The binder, an antibody Fv, covers a surface of helices and adjoining loops on a zinc ribbon domain-containing protein from a Thorarchaeota archaeon. All structures and binding effects here come from computation, and none has been measured.

Target sequence: MTSCIICGRPIQEEHRFCRYHQNAYEELRKMFDRWEKAYGSMQWHDYLEGVLKAEGTGIWVAEVIEAIKKEYVP

Starting design: VH: QVQLQQWGAGLLKPSETLSLTCAVYGVSSGLYADYWIRQPPGKGLEWIGEINQNGSTKYNPSLKSRVTISVDTSKNQFSLKLSSVTAADTAVYYCARGRLVLFGGMSWKIDIWGQGTMVTVSS VL: DIQMTQSPSSLSASVGDRVTITCRASQSINSYLNWYQQKPGKAPKLLIYAASRLQSGVPSRFSGSGSGTDFTLTISSLQPEDFATYYCQQADIRSVTFGQGTKLEIK

Here is the predicted structure of the unmutated complex.
Amino acid sequence: MTSCIICGRPIQEEHRFCRYHQNAYEELRKMFDRWEKAYGSMQWHDYLEGVLKAEGTGIWVAEVIEAIKKEYVP
Amino acid sequence: QVQLQQWGAGLLKPSETLSLTCAVYGVSSGLYADYWIRQPPGKGLEWIGEINQNGSTKYNPSLKSRVTISVDTSKNQFSLKLSSVTAADTAVYYCARGRLVLFGGMSWKIDIWGQGTMVTVSS
Amino acid sequence: DIQMTQSPSSLSASVGDRVTITCRASQSINSYLNWYQQKPGKAPKLLIYAASRLQSGVPSRFSGSGSGTDFTLTISSLQPEDFATYYCQQADIRSVTFGQGTKLEIK
């Protein structure tokens, strides 16, 4: 795979996303780890829905969440 | 719009258990946590503890051995129990809801409060 | 354990004055700080969240600043309805602590 699944920009190495969406994805993972340390386990899908609706969520984070949700749609 | 309404017994004797309930009306969006906060007469606000939407609790270390916060999801209510009360537990007790915000990191804004319940522990 | 210390504990001011209230955290809380106003017999009302963001419905004369350990609430031109007690509150998802309060009285 040579292009970002979200925007078509180039990807590098073994990533799924371009540099911009990859940074957003990694931030999303870091925040999830902090959430779980603070509050215990939570389903990834429920966390993503909550972040999508939170005040202050960035555009690239929202786009990553939407892309992940599409992969879970039957 | 979310609103909170709280109730419970306002007069207790020493050694009894304080029990308060907070009902949640309306629909919240995003991640939230529900709080109990108290205020002794003429004094400041003290966090008692919280319960998040997954049922995970956190308590003020100074009260932890006496506090239980629980949720009844079927009634959309959460509650506080504080055991072995003394005169030092006399206060106005508030329930509140915080919503997650993501400005430079994860934090809460606690913007929805119940009306408060005055609890007096007689001597 | 994070302690929040407000200064001053009380102050007197006149309508139209510029007022500042400070809050200091015992360790860094980044920008995870809220400010509340409380009038007698009422629940606290959120004014500022995330150190500097104005809550919906709060007049623009209220502002917040700071990060790390030192934070300030400013009222640019005091109005009669602003006489109240003000609390800061550290709002990191790991813990919750309130300052001791600042009573703002009419001069």

H: and L: mark the binder's heavy and light chains, and residues without a prefix are the target's. Numbering is sequential along each chain. Each variant is made from, and compared with, the reference: the best design so far.

## Variant 1

H:Leu31 packs against Trp35, Met42, Tyr47 and Gly50, H:Asn54 against Met42, and L:Ile93 against Ala38 and Tyr39. What happens with serine in place of H:Leu31, leucine in place of H:Asn54 and glutamine in place of L:Ile93?

Prediction: The effect is strongly negative, and no reliable binding arrangement emerges. Serine probably cannot cover leucine's hydrophobic patch, though no replacement is tested alone here.

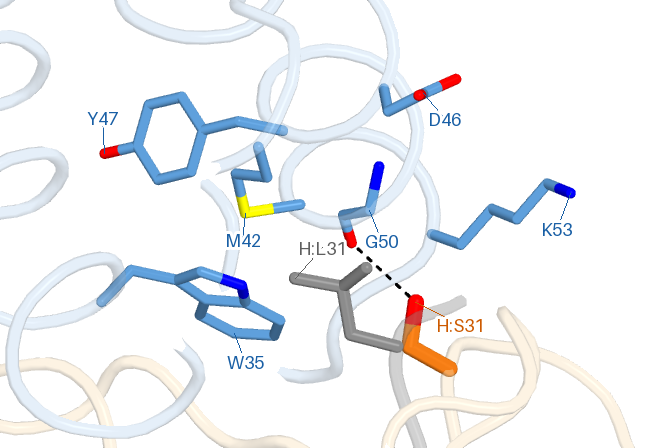
Serine in place of H:Leu31 near Trp35, Met42, Tyr47 and Gly50, with the old side chain gray, the new orange and target residues blue. Each close-up shows one of several predicted models, with close polar atoms joined by dashes; the text counts only contacts that most of the models share.

## Variant 2

L:Tyr32 only grazes Arg34. How does asparagine fare in its place?

Prediction: The variant scores level with the reference. Asparagine makes no lasting contact, suggesting that the ring contributed little.

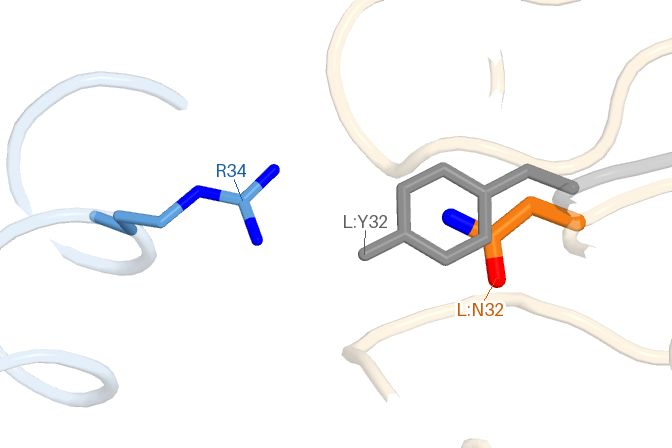
Asparagine in place of L:Tyr32, with Arg34.

## Variant 3

H:Asn54 rests against Met42. What does valine in its place do?

Prediction: The computed effect is neutral. Valine also rests on Met42, a contact that apparently accepts either polar or nonpolar character.

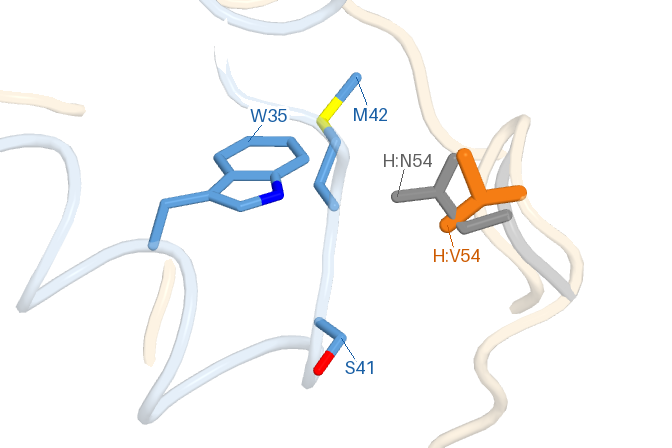
Valine in place of H:Asn54, with Trp35, Ser41 and Met42.

## Variant 4

H:Asn52 lies against Tyr39. What is the effect of valine in its place?

Prediction: The replacement is computed to be favorable, and this variant becomes the reference. Valine keeps the Tyr39 contact, while H:Met106 gains one with Arg34. A nonpolar group probably suits the aromatic ring better than an amide, which is costly to withdraw from water.

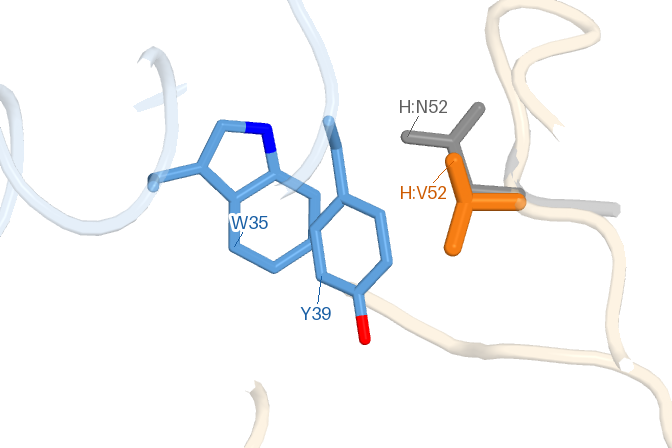
Valine in place of H:Asn52, with Trp35 and Tyr39.

## Variant 5

Glu55 is brushed by H:Val101, forms a salt bridge with H:Lys109 and hydrogen-bonds to L:Tyr49. What follows from proline in place of H:Val101, phenylalanine in place of H:Lys109 and threonine in place of L:Tyr49?

Prediction: The variant scores far below the reference and cannot be placed on the target with confidence. Glu55 probably loses its polar partners, and proline may distort the CDR-H3 loop, but these effects cannot be separated.

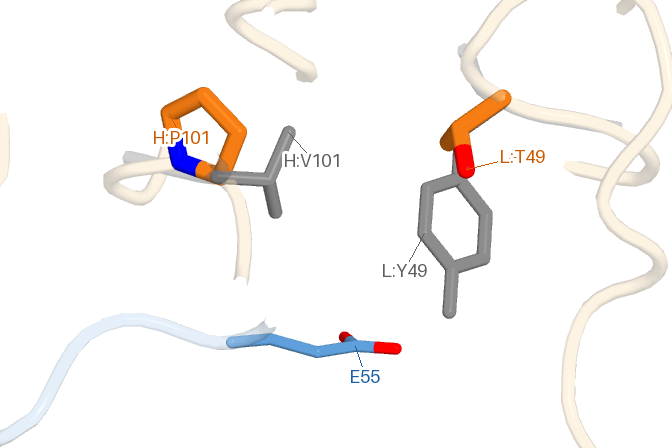
Threonine in place of L:Tyr49 and proline in place of H:Val101 near Glu55, with the variant laid onto the earlier design's pose.

## Variant 6

H:Leu100 makes only glancing contact with Ala54 and Glu55. How does serine do in its place?

Prediction: The calculation strongly disfavors it. Serine has no stable target contact, and other residues shift: H:Leu31 trades Trp35 for Tyr47, and H:Leu102 loses Ala54 and its backbone hydrogen bond to Glu55. The leucine may support the shape of CDR-H3, a role its slight target contact would conceal.

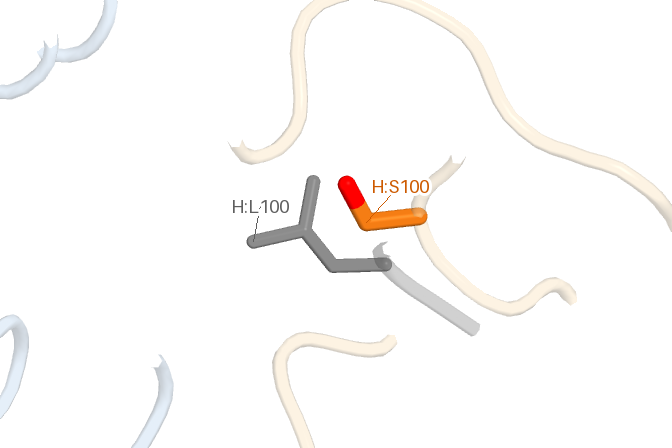
Serine in place of H:Leu100, with no target residue near enough to draw.

## Variant 7

H:Gly55 has no regular contact with the target. What comes of arginine in its place?

Prediction: The effect is positive, making this the reference. Arginine hydrogen-bonds to the Ser41 backbone, and H:Val52, H:Gln53 and H:Leu100 now pack against Trp35. These gains seem to outweigh the hydrogen bonds lost from H:Glu50 to Tyr39 and from H:Asn54 to the Tyr39 and Ser41 backbone.

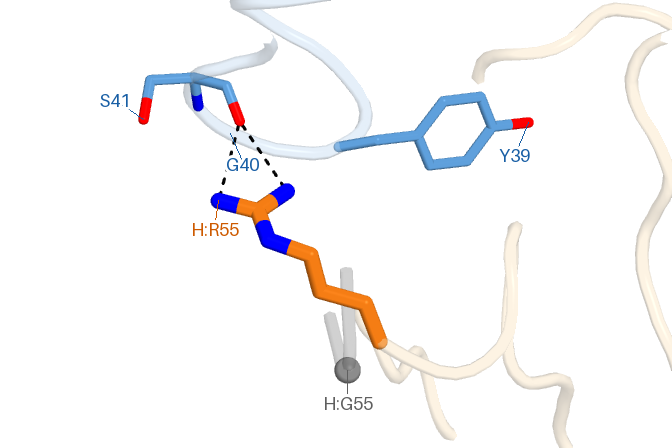
Arginine in place of H:Gly55, with Tyr39, Gly40 and Ser41.

## Variant 8

H:Leu31 covers its patch around Trp35, H:Leu102 touches Val51, Ala54 and Thr57, and H:Lys109 pairs with Glu55. What about asparagine in place of H:Leu31, phenylalanine in place of H:Leu102 and arginine in place of H:Lys109?

Prediction: The combination is computed to be unfavorable. Asparagine retains only Trp35, phenylalanine trades Ala54 and Thr57 for Met31, and arginine preserves the salt bridge. Lost hydrophobic packing is a plausible cause, though no single replacement can be blamed.

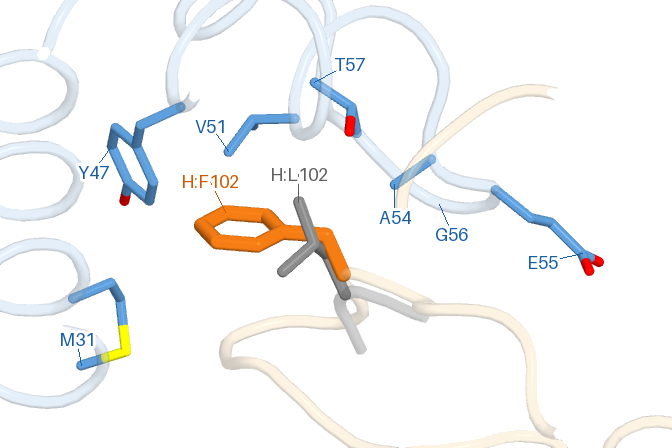
Phenylalanine in place of H:Leu102, with Met31, Val51, Ala54, Glu55 and Thr57.

## Variant 9

H:Leu31 meets Trp35, Met42, Tyr47 and Gly50. What happens with isoleucine in its place?

Prediction: It scores below the reference. Isoleucine misses Tyr47, and H:Lys58 loses a hydrogen bond to the Ala38 backbone. These isomers branch at different carbons, so the patch appears to select for shape as well as hydrophobicity.

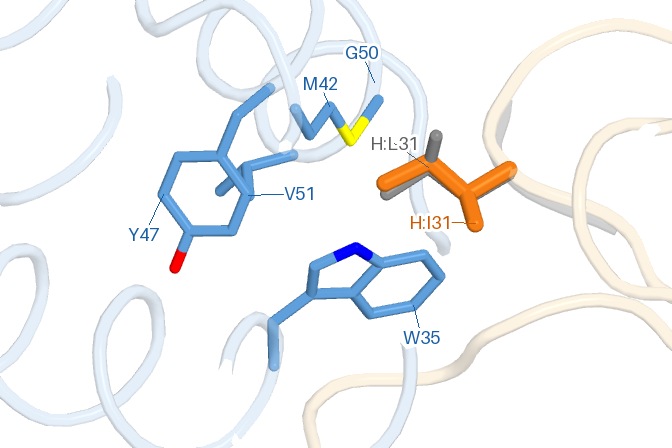
Isoleucine in place of H:Leu31, with Trp35, Met42, Tyr47 and Gly50.

## Variant 10

H:Lys58 and L:Ile93 both contact Ala38 and Tyr39, with L:Ile93 also reaching Arg34, while H:Val101 skims Glu55. What results from leucine in place of H:Lys58, leucine in place of H:Val101 and glutamine in place of L:Ile93?

Prediction: The calculation shows no clear preference. H:Leu58 and L:Gln93 lack steady contacts, and H:Leu101 still skims Glu55. New contacts, including a hydrogen bond from L:Arg94 to the Ala38 backbone, may compensate. Glutamine is thus tolerated here, which hints that variant 1 suffered from its other replacements.

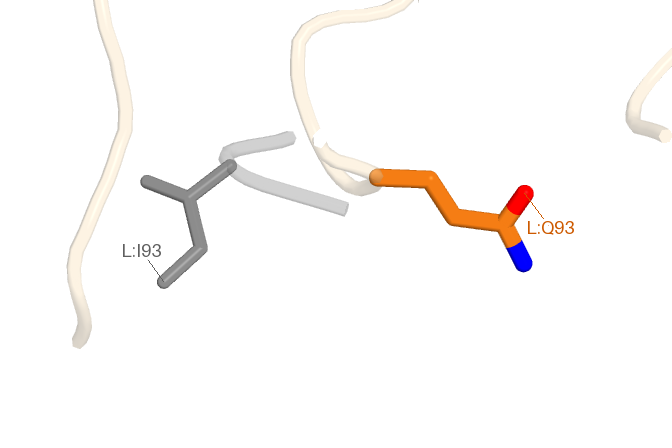
Glutamine in place of L:Ile93, with the old binder laid onto the new pose and no target residue near enough to draw.

## Variant 11

H:Phe103 lies on Glu55 and Gly56, H:Lys109 pairs with Glu55, and L:Ser31 has no steady contact. What is the effect of tyrosine in place of H:Phe103, arginine in place of H:Lys109 and asparagine in place of L:Ser31?

Prediction: The set is favored by the calculation and becomes the reference. Tyrosine keeps the ring's packing and adds a hydrogen bond to Glu55, arginine maintains the salt bridge, and asparagine stays off the target. Better pairing of the carboxylate may explain the gain, but the credit belongs to the set.

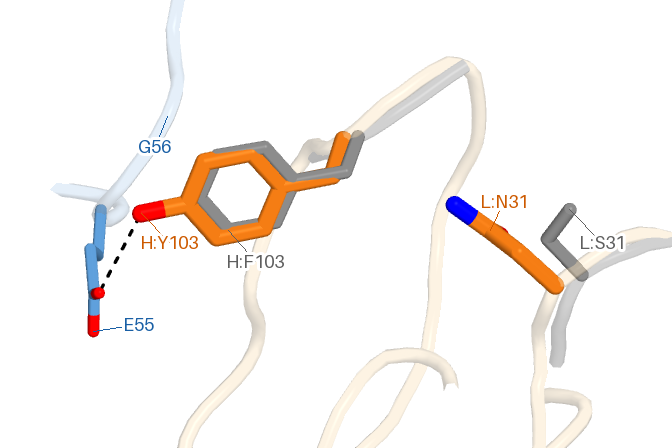
Tyrosine in place of H:Phe103 and asparagine in place of L:Ser31, with Glu55 and Gly56.

## Variant 12

H:Gly30 lightly touches Gly50 and Lys53. How does tyrosine fare in its place?

Prediction: The effect is negative. The ring finds no lasting contact, neighboring H:Leu31 loses Met42, and H:Leu102 moves from Met31 to Val51 and Ala54. Glycine's small size or flexibility may help position H:Leu31.

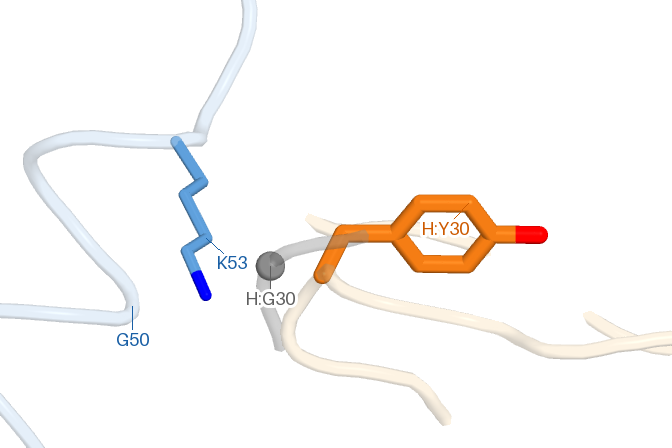
Tyrosine in place of H:Gly30, with Gly50 and Lys53.

## Variant 13

H:Gln53 sits at the fringe of Trp35 and Met42. What does leucine in its place do?

Prediction: The variant scores about the same as the reference. Leucine packs against both residues and H:Leu31 reaches Tyr47, so the contacts do not explain the lack of gain.

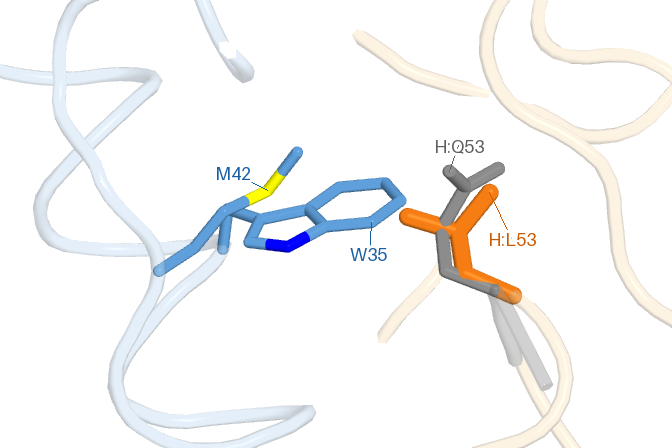
Leucine in place of H:Gln53, with Trp35 and Met42.

## Variant 14

H:Val101 now packs against Glu55. What follows from isoleucine in its place?

Prediction: The computed effect is negligible. Isoleucine makes the same contact, and its extra carbon apparently finds nothing useful to cover.

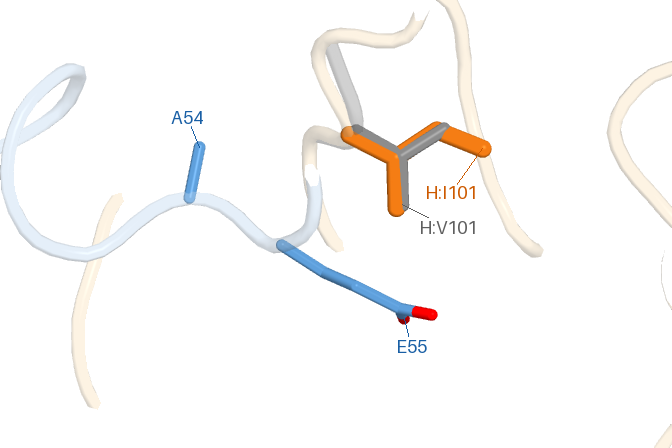
Isoleucine in place of H:Val101, with Ala54 and Glu55.

## Variant 15

H:Ser56 packs against Tyr39 and hydrogen-bonds to its backbone, L:Tyr32 grazes Arg34, and L:Arg94 lies near that same positive charge. What about threonine in place of H:Ser56, serine in place of L:Tyr32 and histidine in place of L:Arg94?

Prediction: The set is neither favored nor disfavored. Threonine keeps the Tyr39 interactions, serine makes no steady contact, and histidine rests on Ala38. Any relief of charge repulsion may be offset elsewhere, as H:Met106 loses Trp35.

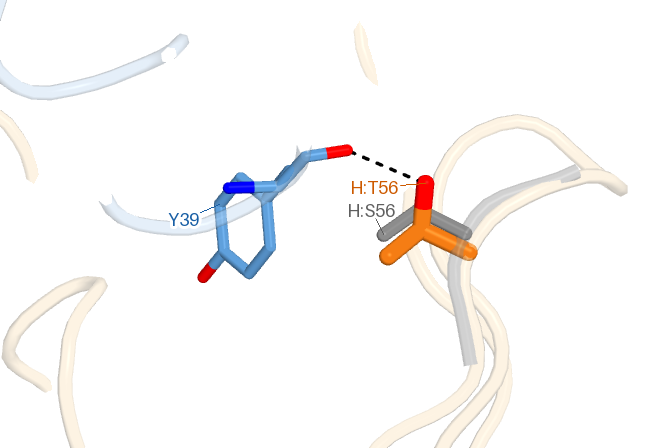
Threonine in place of H:Ser56, with Tyr39.

## What the target wants

The best design is variant 11, carrying H:Val52, H:Arg55, H:Tyr103, H:Arg109 and L:Asn31. It scores far above the start, and its modelled interface is moderately confident.

Final design: VH: QVQLQQWGAGLLKPSETLSLTCAVYGVSSGLYADYWIRQPPGKGLEWIGEIVQNRSTKYNPSLKSRVTISVDTSKNQFSLKLSSVTAADTAVYYCARGRLVLYGGMSWRIDIWGQGTMVTVSS VL: DIQMTQSPSSLSASVGDRVTITCRASQSINNYLNWYQQKPGKAPKLLIYAASRLQSGVPSRFSGSGSGTDFTLTISSLQPEDFATYYCQQADIRSVTFGQGTKLEIK

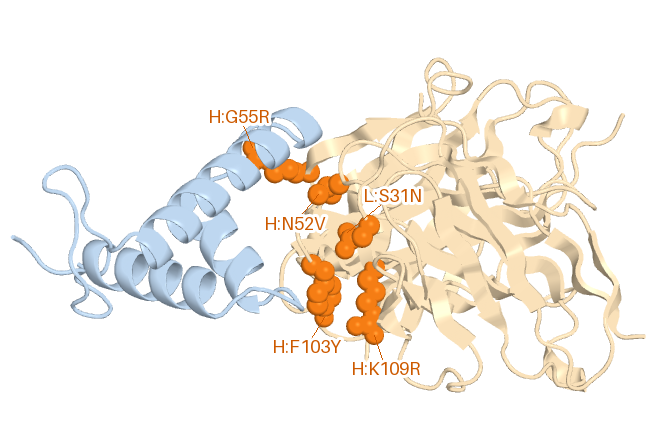
The final complex, with the target pale blue, the binder pale orange and side chains that differ from the start as orange spheres.

The predictions favor hydrophobic cover for Trp35 and its neighbors Met31, Tyr39 and Met42, supplied by H:Leu31, H:Val52, H:Leu100, H:Leu102, H:Met106 and H:Trp108. Around Glu55 they favor hydrogen-bond donors and positive charge, as in H:Tyr103, L:Tyr49 and H:Arg109, with H:Leu102 bonding backbone to backbone. Arginine is preferred to glycine at H:55, although its Ser41 bond is not among the final model's main contacts.

The predictions tolerate the replacements tried at L:32 and H:53, valine at H:54 and isoleucine at H:101. They argue against serine at H:100, tyrosine at H:30 and even isoleucine at H:31, and, less directly, against stripping Glu55 of its polar partners.